# Substitutions in a minibinder against arsenate reductase

The target is arsenate reductase from Gammaproteobacteria.

Target sequence: MITLYGIKNCDTVKKARKWLEKNGIDYQFHDFREDGMGNVPLKTWLDKFGWQEVLNRRSTSWRALTDEQKNGMDNDAAFALASETPTLIRRPVTTSGDTTHFGFKEAEFTQLAG

Starting binder: SELDALILEALFSPDFKAGASILEEAIKQALGEGASADSIMDAFVRNRQAVKRHSRLSRKQRRRLEDLQDAFDDMMDDVLDQQ

All structures and changes in binding described here come from computation, and none has been measured.

## The binding face of helices 3 and 4

Step 1, D73L+L80Y, is predicted to impair binding severely. In the starting design, binder D73 on helix 4 rests against target S59 and T60, hydrogen bonding to both the backbone and side chain of T60, while binder L80 lies against target R58. Leucine cannot make those hydrogen bonds, a plausible cause, but the variant has no reliable bound structure to check. The starting design remains the parent.

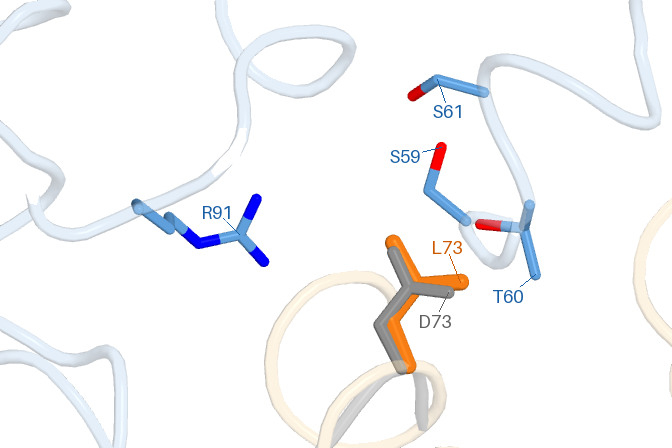
D73L overlaid on the parent's pose near target S59, T60, S61 and R91, with the old side chain gray, the new one orange and target residues blue. Throughout, dashed lines are the polar contacts of just the one model drawn; only those that persist from model to model count as bonds in the text.

Step 2 tries D42E+F72H, which is predicted to impair binding. On binder helix 3, E42 keeps the salt bridge to target R63. Histidine at 72 only grazes target T60, where phenylalanine packed, and T60 also loses its contact with binder M41 and its hydrogen bond to binder Q69, which now just leans on it. A looser fit around T60 may be the cost.

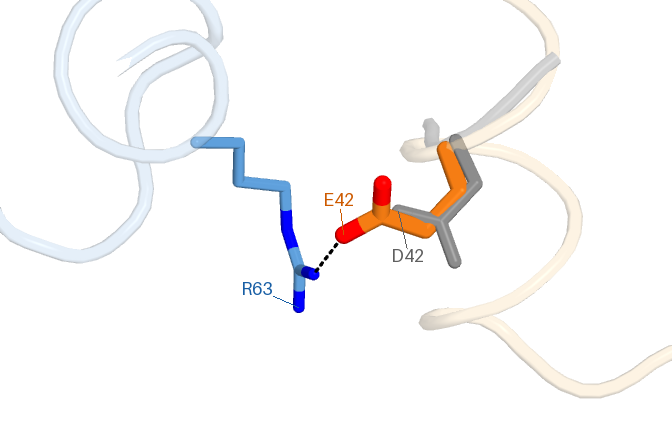
D42E beside target R63.

In step 3, D42L+V45A is predicted to impair binding greatly. The parent's D42 pairs with target R63, and its V45 nestles against target T60, R63 and A64. The variant cannot be placed with confidence, though removing a charge and shrinking a packing side chain could both weaken this patch.

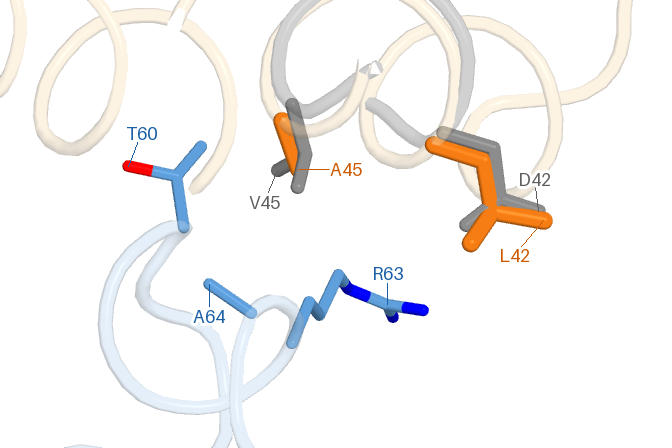
D42L+V45A with target T60, R63 and A64.

Step 4 changes the same positions with D42Y+V45S, and again binding is predicted to be badly impaired. Tyrosine cannot replace the salt bridge, and serine offers little of valine's nonpolar surface. No dependable pose emerges, so the blame cannot be divided.

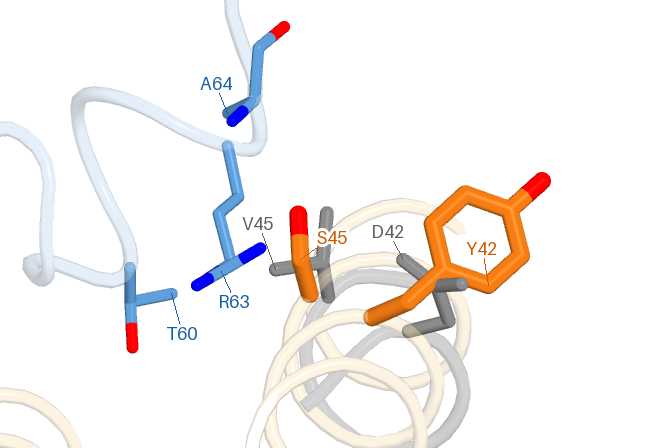
D42Y+V45S with target T60, R63 and A64.

Step 5, A20R+D70W, is predicted to improve binding. On binder helix 2, position 20 goes from no steady contact to a salt bridge with target D11. Binder position 70 trades its salt bridge with target R33 for packing against target I7, C10, P86 and T87, plus a backbone hydrogen bond to target R91. Binder D74 also gains a salt bridge to R91. Covering this fairly nonpolar patch probably helps, although neither substitution is tested alone. Both carry forward into the new parent.

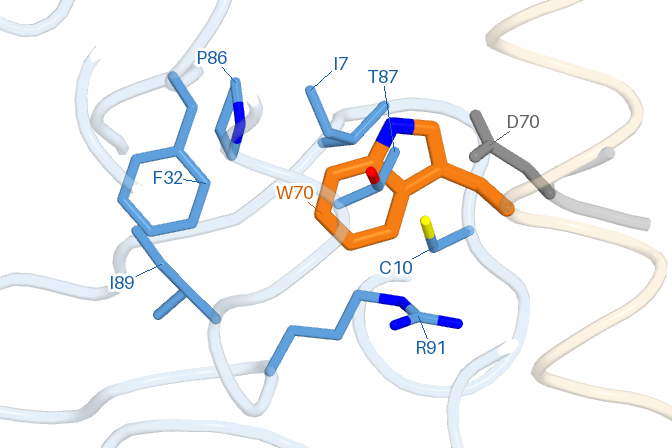
D70W among target I7, C10, P86, T87 and R91.

For step 6, V45S+W70F, the prediction is sharply impaired binding. Binder F70 still covers target I7, C10 and T87 and touches R91, but loses P86 and the hydrogen bond. Binder S45 hardly reaches target T60 and gives up valine's contacts with target R63 and A64, making it the likelier culprit.

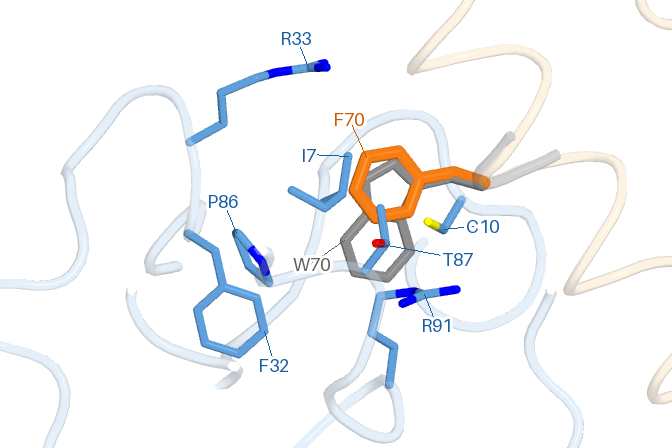
W70F among target I7, C10, P86, T87 and R91.

## The acidic side chains facing target R58 and R63

Step 7 introduces D73L+D77N and is predicted to impair binding heavily. It removes the binder carboxylates that hydrogen bond to target T60 and pair with target R58. As in step 1, the bound arrangement is uncertain, which casts suspicion on the shared D73L.

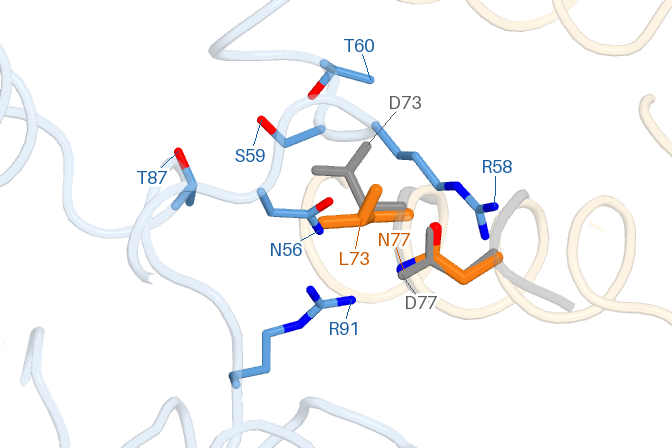
D73L+D77N near target R58, S59 and T60.

Step 8, A18E+D38S, is predicted to leave binding essentially unchanged. Binder position 18 has no steady target contact before or after. At 38, serine replaces the salt bridge to target R63 with hydrogen bonding, apparently an adequate exchange. Neither substitution is kept.

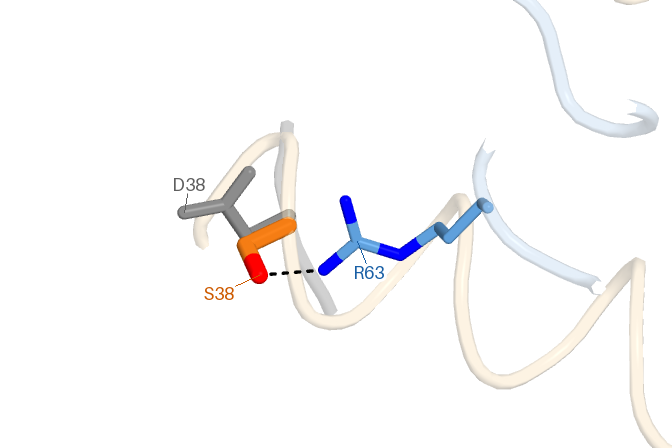
D38S beside target R63.

With D74H+D77T, step 9 is predicted to impair binding. The parent's D74 hydrogen bonds to the backbone of target D11 and pairs with target R91, despite sitting near D11's negative charge. Histidine only packs against target D11 and T12. Binder T77 loses the salt bridge to target R58 and scarcely reaches it. The lost polar contacts seem to outweigh any relief of repulsion.

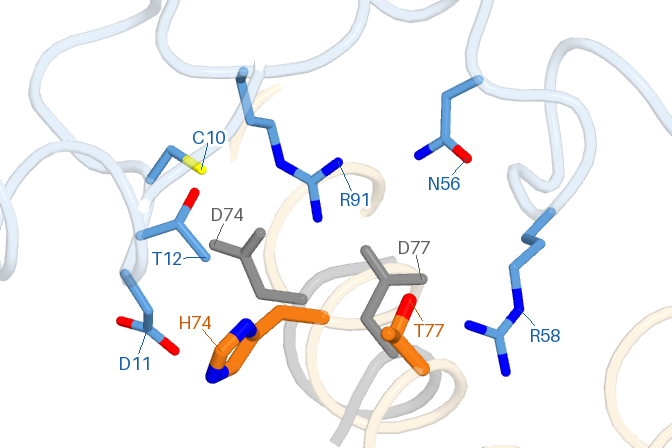
D74H+D77T near target D11, T12, R58 and R91.

Step 10, M41E+D42W, is predicted to impair binding strongly. The salt bridge to target R63 moves from binder position 42 to 41, and both new side chains lie against that arginine. These contacts do not explain so large a loss.

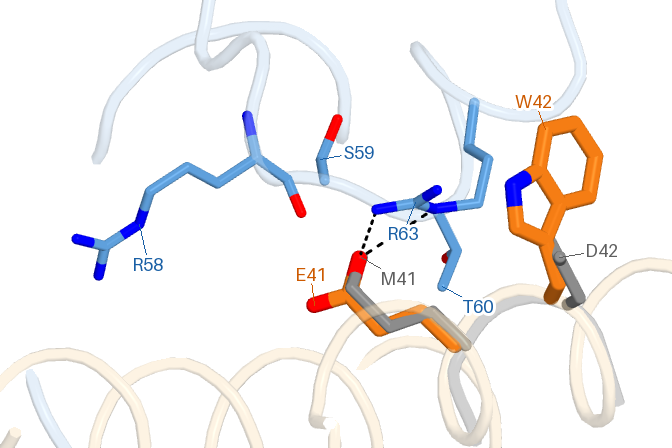
M41E+D42W near target S59, T60 and R63.

## The contacts around target R33, D11 and T60

Step 11 brings in D67Y+F72Y, which is predicted to impair binding. Binder Y67 gives up the salt bridge to target R33 and settles against target I7 and N9, while Y72 stays on target T60. The binder's own R63 also loses its salt bridge to target E34. The added packing apparently does not repay the lost charge pairs.

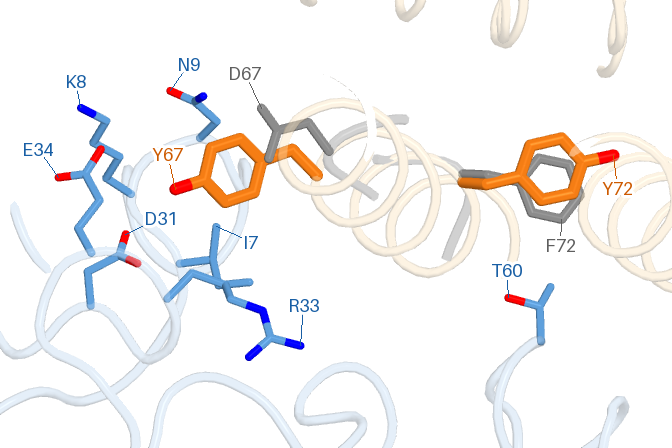
D67Y+F72Y with target I7, N9, R33, E34 and T60.

In step 12, the binder substitutions R63P+D74N are predicted to impair binding. Proline still touches target R33 and makes a backbone hydrogen bond with it, but drops the salt bridge to target E34 and may strain helix 4. Binder N74 has only a hydrogen bond to target R91 in place of the salt bridge, and no longer holds target D11. Extra packing by binder D67 and W70 does not appear to compensate.

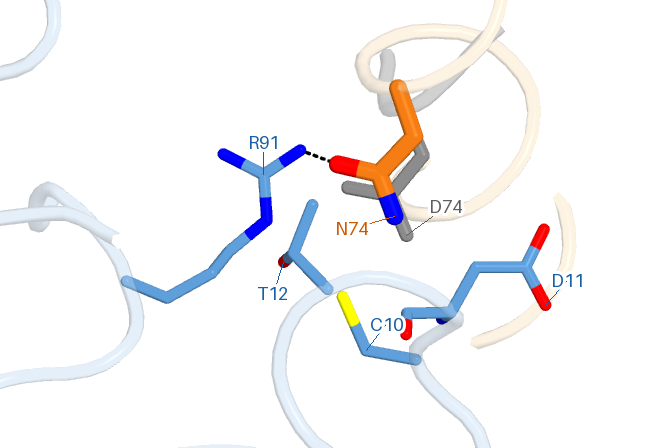
D74N near target C10, D11, T12 and R91.

Step 13, D73E+D74K, is predicted to impair binding drastically, and yields no trustworthy pose. Glutamate may be too long to reproduce binder D73's hydrogen bonds to target T60. Lysine at 74 could attract target D11, but would put a positive charge near target R91. Either could be responsible.

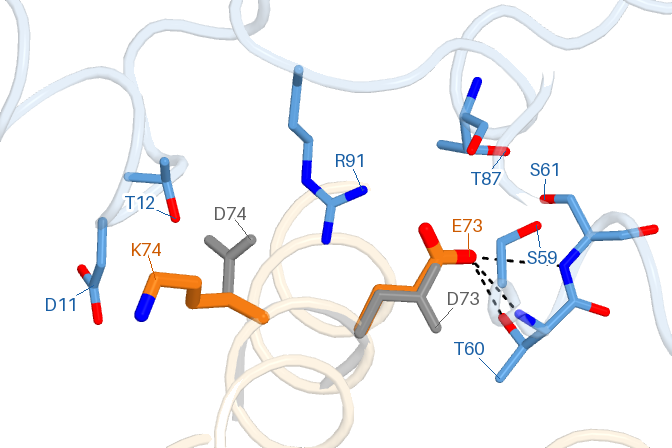
D73E+D74K near target D11, S59, T60 and R91.

V45W+D67K, in step 14, is predicted to impair binding by a wide margin. Tryptophan may not fit where binder V45 meets target T60, R63 and A64, and lysine reverses the charge that paired with target R33. Both ideas are tentative, since the variant's placement is unresolved.

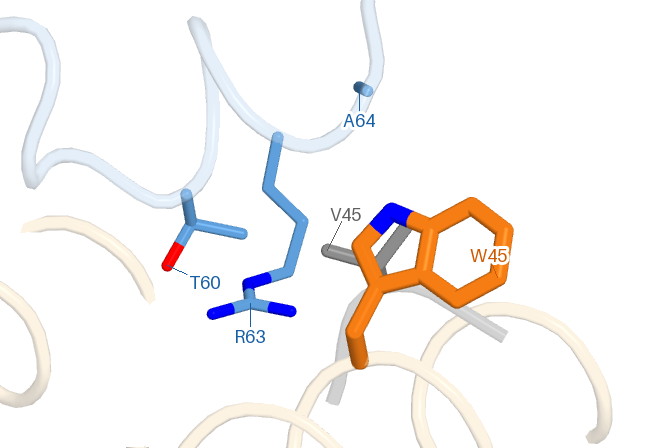
V45W with target T60, R63 and A64.

## Along helix 4, from target R33 to R58

Step 15, D42E+E66R, is predicted to impair binding. Binder E42 again preserves the pairing with target R63, whereas R66 loses the salt bridge to target R33 and merely brushes target T87. Charge reversal is the natural explanation, though D42E also appears in step 2 and may carry its own cost.

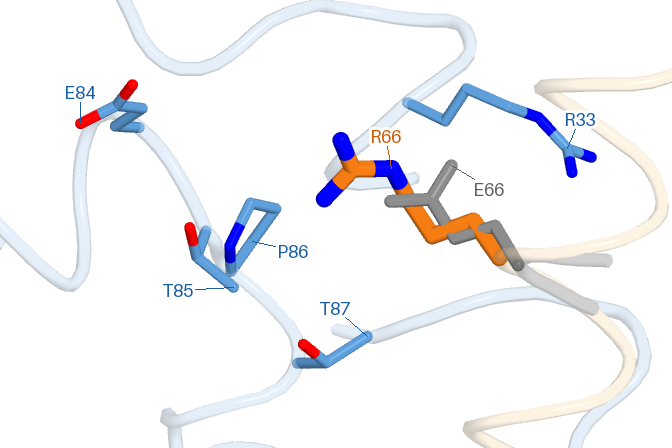
E66R near target R33, P86 and T87.

Step 16 tests D38Q+D77W, and binding is predicted to be greatly impaired. Both salt bridges give way to packing, with binder Q38 against target R63 and W77 against target N56 and R58. Binder V45 also slips off target R63. Since position 38 gives up its charge harmlessly in step 8, D77W is the stronger suspect.

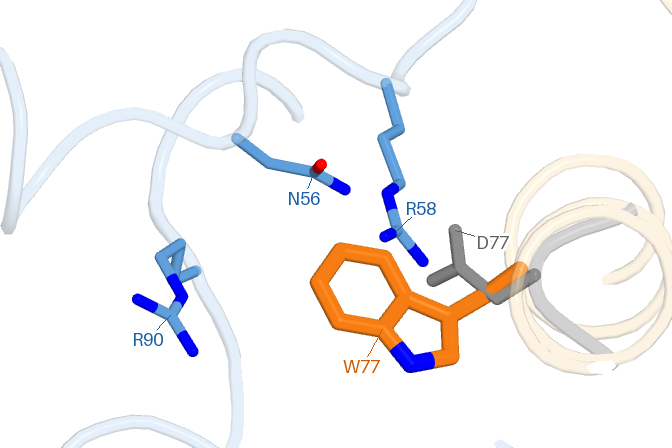
D77W near target N56, R58 and R90.

Step 17, W70I+D74E, is predicted to improve binding greatly. Binder I70 retains the packing on target I7, C10 and T87, without tryptophan's contacts to P86 and R91. Binder E74 loses the R91 salt bridge and remains near target D11's charge, but now touches target C10 and hydrogen bonds to the backbone of T12 as well as D11. Binder E66 adds packing on target T87.

Target D11 and T12 begin a helix, where exposed backbone NH groups typically welcome a carboxylate. The longer glutamate may reach them better, perhaps helped by a more compact neighbour at 70. The two effects cannot be separated, and both substitutions enter the parent.

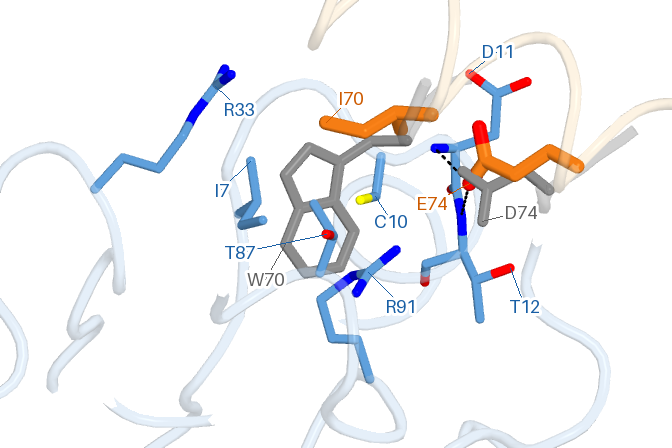
W70I+D74E among target I7, C10, D11, T12 and T87.

Step 18, D67Q+Q69H, is predicted to impair binding severely. Binder H69 keeps glutamine's hydrogen bonds to target T60 and S61 and adds contact with target T87. Binder Q67 loses the salt bridge to target R33 and only skims target N9, while binder R63 lets go of target R33 and E34. Disruption of this charged cluster is a likely cause, though histidine may contribute. The parent is retained.

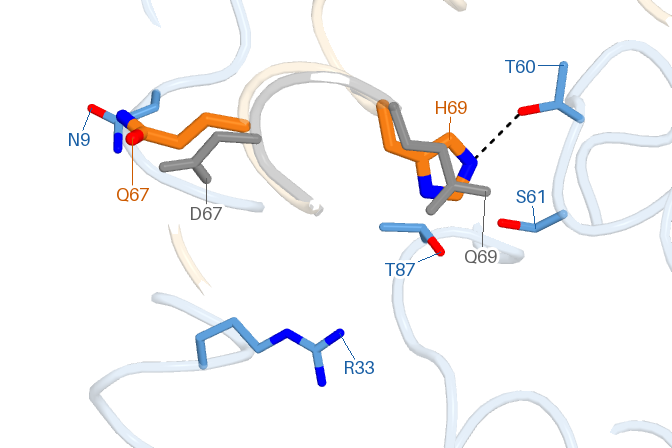
D67Q+Q69H with target N9, R33, T60, S61 and T87.

## The whole interface

The best design comes from step 17. It carries A20R+D70I+D74E relative to the start and is predicted to bind far better, with a confidently modelled interface.

Final binder: SELDALILEALFSPDFKAGRSILEEAIKQALGEGASADSIMDAFVRNRQAVKRHSRLSRKQRRRLEDLQIAFDEMMDDVLDQQ

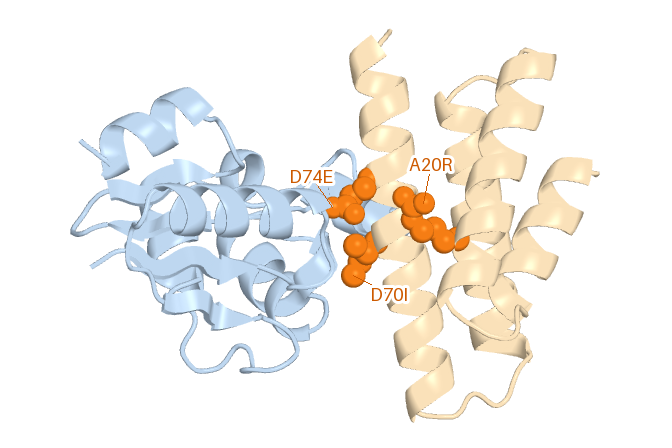
The final complex, with the target pale blue, the binder pale orange and side chains that differ from the start as orange spheres.

The predictions favor an acidic binder face that meets the target's arginines: D42 for target R63, E66 and D67 for target R33, and D77 and D81 for target R58. Binder D38 also pairs with target R63, but serine appears acceptable there. Around target T60, they favor nonpolar packing from binder F44, V45 and F72, with hydrogen bonds from Q69 and D73.

Both predicted gains involve a hydrophobic side chain at binder position 70, against target I7, C10 and T87. The best combination is isoleucine there with glutamate at 74, reaching the backbone of target D11 and T12. Binder R20 makes no steady contact in the final model, so its value is uncertain.

Because substitutions come in pairs, the warnings are inferences. The predictions argue against replacing binder D73, making V45 much smaller or larger, and removing or reversing the negative charge at binder positions 42, 66, 67, 74 and 77, even in exchange for more packing.